Mutating an antibody Fv against a bacterial E2 family protein

The site on this target, bacterial E2 family protein E, posed a mixed chemical problem. Its helices and loops set greasy side chains beside acidic and basic ones, so an antibody had to cover nonpolar surface without stranding the charges nearby.

Target sequence: MNARIEAELGLLRLHYDEAEYVHTGGLHWFRVGPLRTPENWSPDAIPAVFSVTEGHPGAVPYGFYVPADLTFNGKPPSEHPAPHQPPFAGKWRFLSWQAVGWRPTADISTGSNLWGWVRSFVQRLREGQ

Starting heavy and light variable domains: VH: QVQLVESGGGVVQPGGSLRLSCAASGFTLSSTNMHWVRQVPGKGLEWVAIIMGGSSNSYYADSVQGRFTISRDNSKKTLFLRMNSLRAEDTAVYYCAKDSSTLKAIDYWGQGTLVTVSS VL: DIQMTQSPSTLSASVGDRVTITCRASQGDEIPVAWYQQKPGKAPKLLIYKASNLQSGVPSRFSGSGSGTEFTLTITSLQPEDFATYYCQQFSLRSTFGQGTKVEIK

All structures were computed, and each effect came from comparing modelled interfaces, with nothing measured. Antibody residues are labelled heavy or light and numbered sequentially along each chain; unlabelled residues belong to the target. Each design was built on, and compared with, the best so far, called the parent sequence.

Design 1. Heavy N57H changed a CDR-H2 residue that grazed A7, and heavy T102V a CDR-H3 residue with no steady contact. The pair was predicted to stabilize the complex and entered the parent sequence. The histidine hydrogen-bonded to E6 and lay against E6 and A7, while the valine only brushed D17. A ring offering both a donor and a flat face plausibly suited this helix, though neither mutation was tested alone.

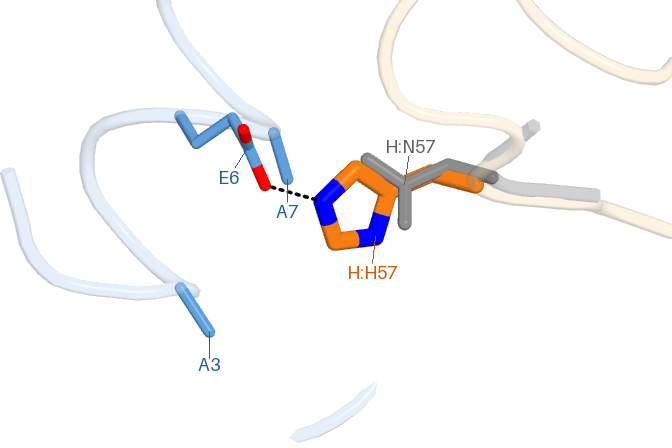
Heavy N57H near A3, E6 and A7, with the old side chain gray, the new one orange and target residues blue. Each close-up shows one of several predicted models, with close polar atoms joined by dashes; the discussion ignores those that don't recur across predictions.

Design 2. Heavy K104Y replaced a CDR-H3 lysine that hydrogen-bonded to the backbone of R13, L14 and Y16. Light L93Y replaced a CDR-L3 leucine nestled among L11, L14, I108 and S109. Together they were predicted to destabilize the complex greatly, and no reliable binding mode emerged. Tyrosine probably could not reproduce the lysine's several hydrogen bonds, or crowded the leucine's niche.

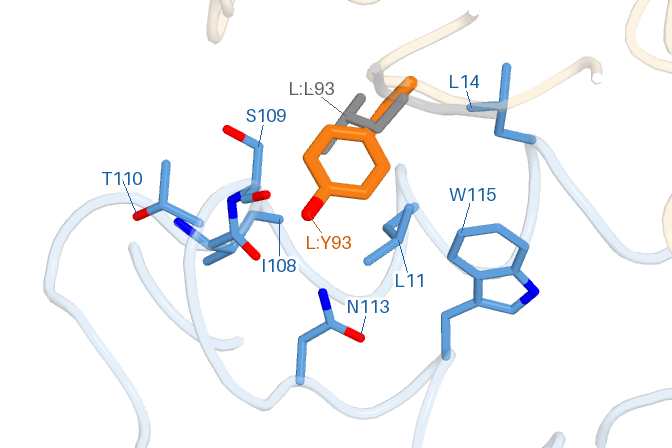
Light L93Y overlaid on the parent pose, near L11, L14, I108 and S109.

Design 3. Heavy M52I altered a CDR-H2 residue resting on G10 and L14, and light S92V one resting on W115. Strong destabilization was predicted, with the antibody's placement left uncertain. Both new side chains branch close to the backbone, which may have been awkward where a flexible methionine and a small serine had fitted.

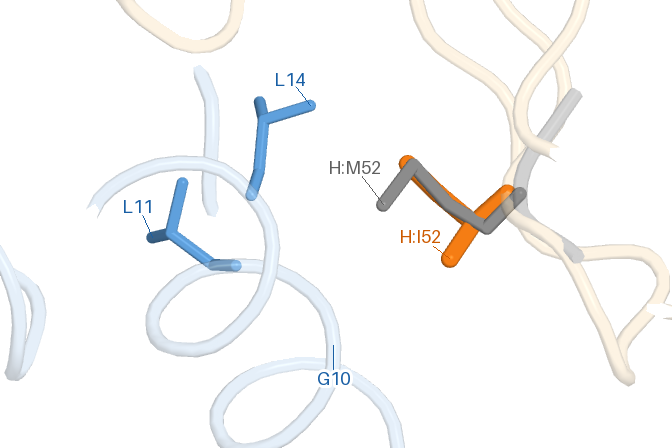
Heavy M52I overlaid on the parent pose, near G10, L11 and L14.

Design 4. Heavy Y59K removed a ring lying on I108 and S109, and light L93P removed the leucine that shared those partners and reached L11 and L14. The prediction was a much less stable complex with no dependable geometry. Lysine would put charge beside a nonpolar patch, and proline could have distorted CDR-L3.

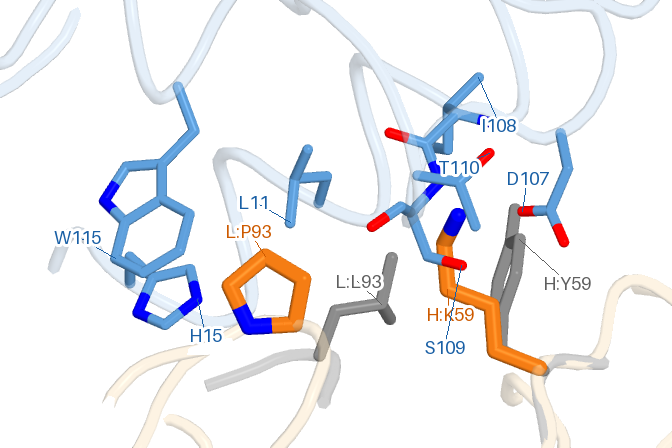
Light L93P and heavy Y59K overlaid on the parent pose, near L11, I108 and S109.

Design 5. Light P32N changed a CDR-L1 proline that skimmed H15, while light L93R changed the leucine against L11, L14, I108 and S109. These were predicted to destabilize the complex severely. No trustworthy structure resulted, but the cost of burying arginine among aliphatic side chains offered a likely reason.

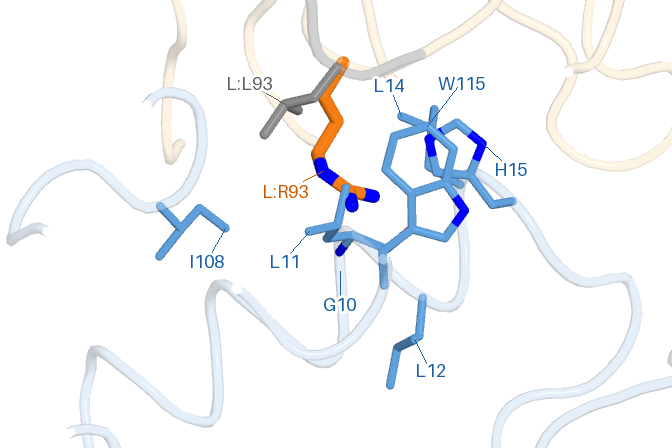
Light L93R overlaid on the parent pose, near L11, L14 and I108.

Design 6. Light D29T replaced an aspartate that just reached R119, and light R94N an arginine leaning on S109. A large loss of stability was predicted, without a settled pose. The sparse parent contacts explained little, although the aspartate had paired with R126 in the starting model, so its charge may have mattered.

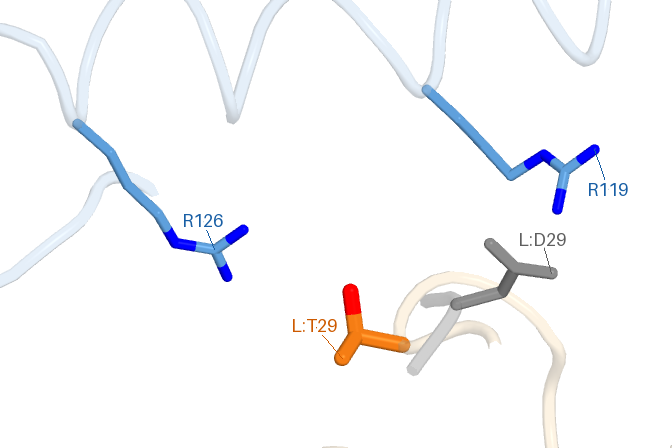
Light D29T overlaid on the parent pose, near R119 and R126.

Design 7. Heavy Y59M and light L93V changed the two residues covering I108 and S109, the leucine also touching L11 and L14. The combination was predicted to destabilize the complex. The methionine kept only S109; the valine met L11, H15 and S109 and made a backbone hydrogen bond to H15. Both lost I108, and heavy H57 shifted toward it and away from E6. Heavy M52 traded L14 for L11, suggesting that the slimmer side chains let the interface slip.

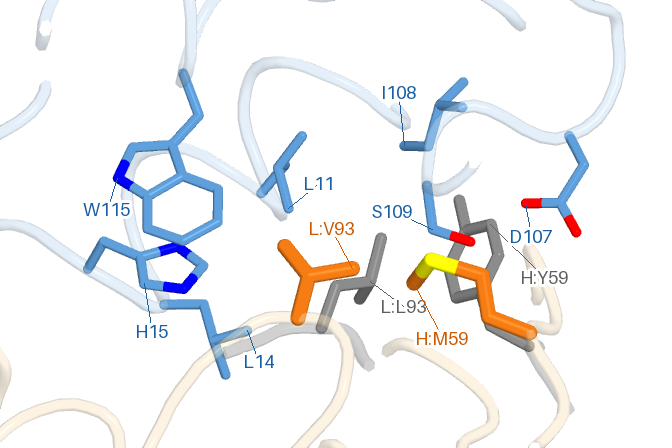
Light L93V and heavy Y59M near L11, L14, H15, I108 and S109.

Design 8. Light S92W and light R94Y placed aromatic rings in CDR-L3, where serine had touched W115 and arginine S109. The complex was predicted to be far less stable, and its arrangement was unresolved. The loop may have lacked room for the rings.

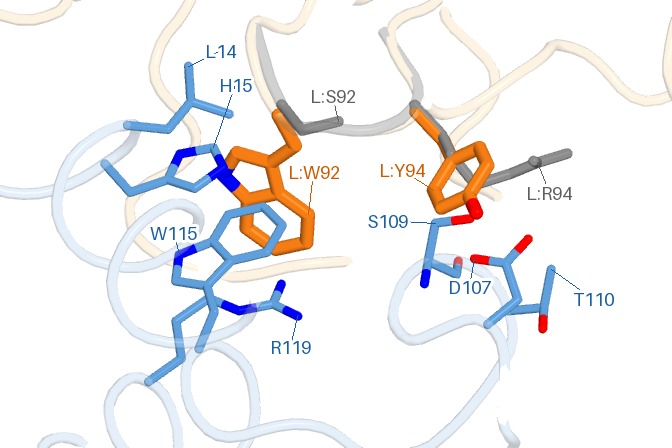
Light S92W and light R94Y overlaid on the parent pose, near S109 and W115.

Design 9. Light D29I replaced the aspartate at the edge of R119, and light L93Y the leucine against L11, L14, I108 and S109. Marked destabilization was predicted, with no credible pose. Tyrosine had now fared poorly with two different partners, consistent with a tight niche, though the lost charge could also have contributed.

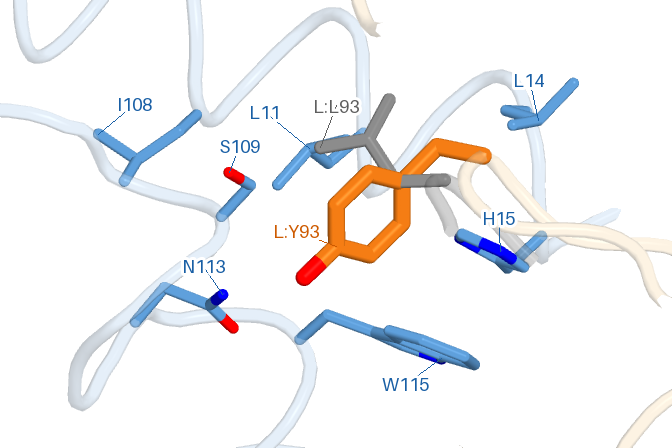
Light L93Y near L11, L14, I108 and S109.

Design 10. Heavy S58T changed a CDR-H2 residue without steady contacts, and light P32L the proline that skimmed H15. They were predicted to stabilize the complex greatly, and both joined the parent sequence. The leucine settled on H15, while the threonine stayed clear of the target. Elsewhere in CDR-L1, light Q27 and light E30 gained hydrogen bonds to R119 and Y16 respectively, and light D29 reached V122. Heavy H57 lost its packing on E6, and heavy K104 its H15 contact and L14 backbone bond. Removing proline may have let the loop reseat, but the two mutations were never separated.

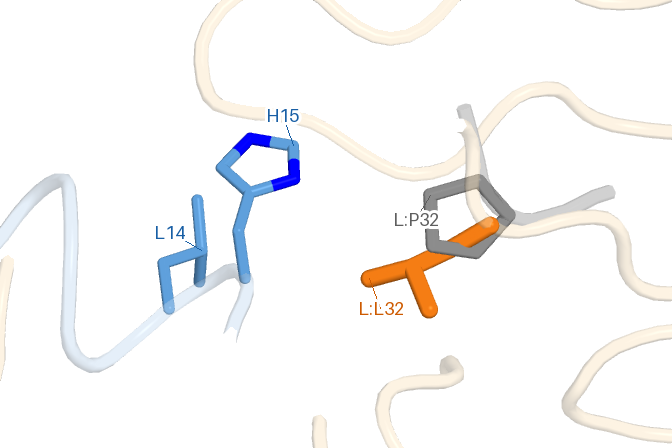
Light P32L near L14 and H15.

Design 11. Heavy M52N and light F91L changed two residues that both pressed on L14. The model predicted a far less stable complex and could not place the antibody with confidence. A polar amide and a smaller hydrophobe probably covered L14 less well.

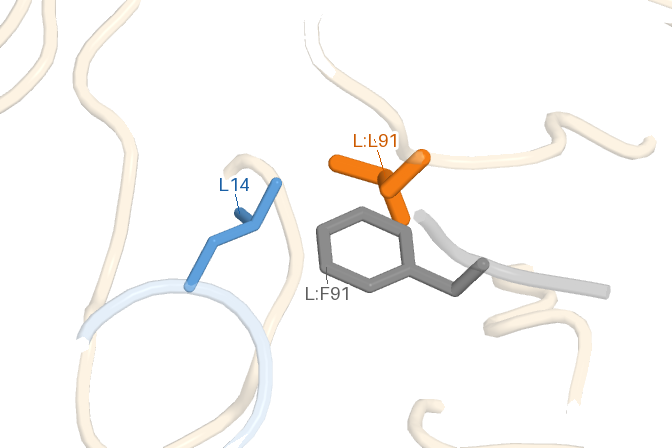
Light F91L beside L14.

Design 12. Heavy M52H replaced the methionine on L14, and light Q90W a CDR-L3 glutamine that grazed W115. This pairing was predicted to destabilize the complex substantially. The histidine touched G10 instead of L14. The tryptophan met W115, but light S92 left W115 and hydrogen-bonded to H15, and light L93 lost L14. Uncovering L14 seemed to outweigh the new contacts.

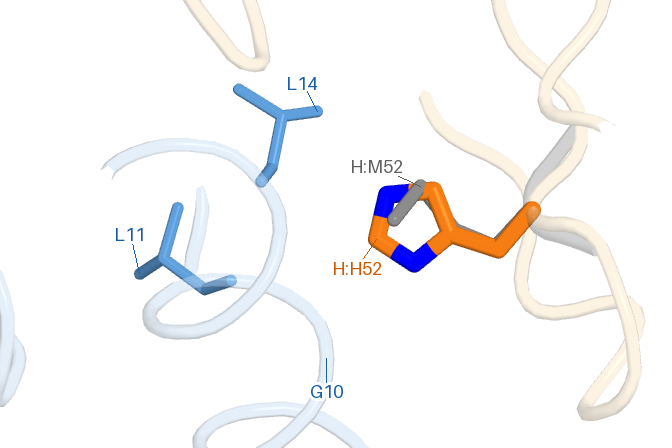
Heavy M52H near G10, L11 and L14.

Design 13. Heavy N33S shortened a CDR-H1 residue that brushed L14, and heavy Y59W enlarged the ring on I108 and S109. Predicted stability fell sharply. The serine made no steady contact, yet the tryptophan kept both partners and hydrogen-bonded to D107. Heavy M52 gained G10, and light S92 gained H15. The contacts did not explain the loss.

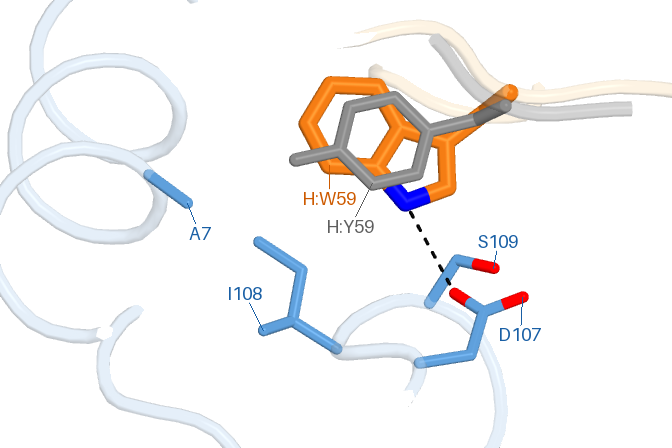
Heavy Y59W near D107, I108 and S109.

Design 14. Light F91Y added a hydroxyl to the ring on L14, and light S92V replaced the serine on W115. The two were predicted to destabilize the complex strongly, leaving no convincing pose. The hydroxyl may have lacked a partner, or the valine, as suspected in design 3, may have crowded the loop.

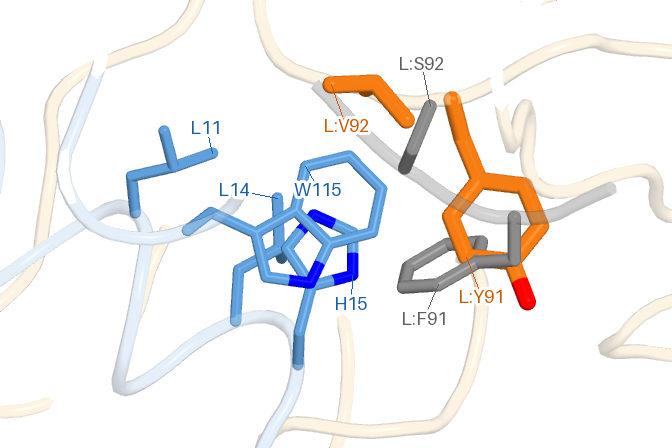
Light S92V and light F91Y near L14 and W115.

Design 15. Heavy Y59W again replaced the tyrosine on I108 and S109, while light D29Y replaced an aspartate that touched V122 and formed a salt bridge with R126. Considerable destabilization was predicted. The tryptophan kept both partners, reached A7 and hydrogen-bonded to D107. The new tyrosine lay on R126 and hydrogen-bonded to Q123 and, through backbone, to R119. However, the salt bridge vanished, light Q27 lost R119, and light E30 lost L35 and R119. Disruption of CDR-L1 was a plausible cause, though the tryptophan could not be excluded.

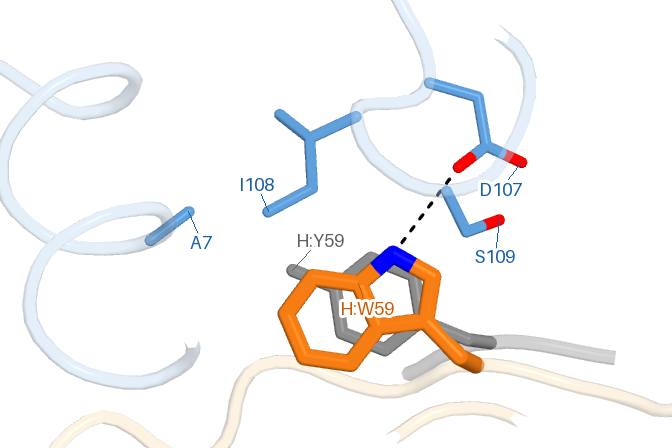
Heavy Y59W near A7, D107, I108 and S109.

Design 10 was the best overall, carrying heavy N57H, heavy S58T, heavy T102V and light P32L. Its interface was modelled with confidence and was predicted to be far more stable than the starting one.

Final sequences: VH: QVQLVESGGGVVQPGGSLRLSCAASGFTLSSTNMHWVRQVPGKGLEWVAIIMGGSSHTYYADSVQGRFTISRDNSKKTLFLRMNSLRAEDTAVYYCAKDSSVLKAIDYWGQGTLVTVSS VL: DIQMTQSPSTLSASVGDRVTITCRASQGDEILVAWYQQKPGKAPKLLIYKASNLQSGVPSRFSGSGSGTEFTLTITSLQPEDFATYYCQQFSLRSTFGQGTKVEIK

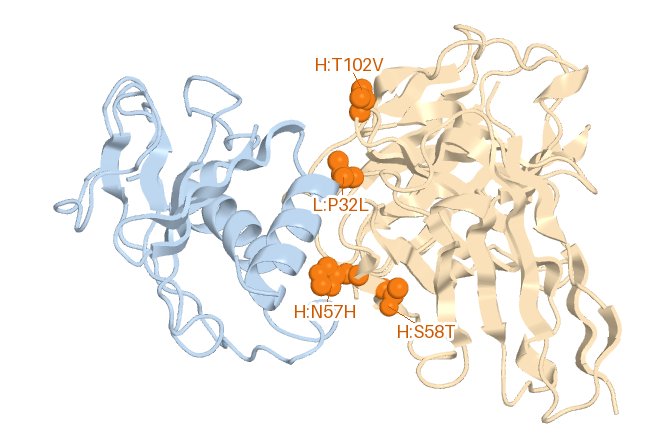
The final complex, with the target pale blue, the antibody pale orange and the mutated side chains as orange spheres.

For this target, the predictions favored close-fitting nonpolar cover of L11, L14 and I108, supplied by heavy M52, heavy Y59, light F91 and light L93, with a small light S92 beside W115 and light R94 on S109. The favored designs added a hydrogen-bonding ring, heavy H57, at E6 and an aliphatic light L32 on H15. Around that core they kept polar partners: heavy K104 for the R13 and Y16 backbone, light K50 for D17, light D29 for R126, light Q27 for R119 and light E30 for Y16. Because mutations came in pairs, individual preferences remained inferences. The predictions argued against resizing or charging the core side chains, adding bulk to CDR-L3, and giving up the acid at light D29, even for extra contacts.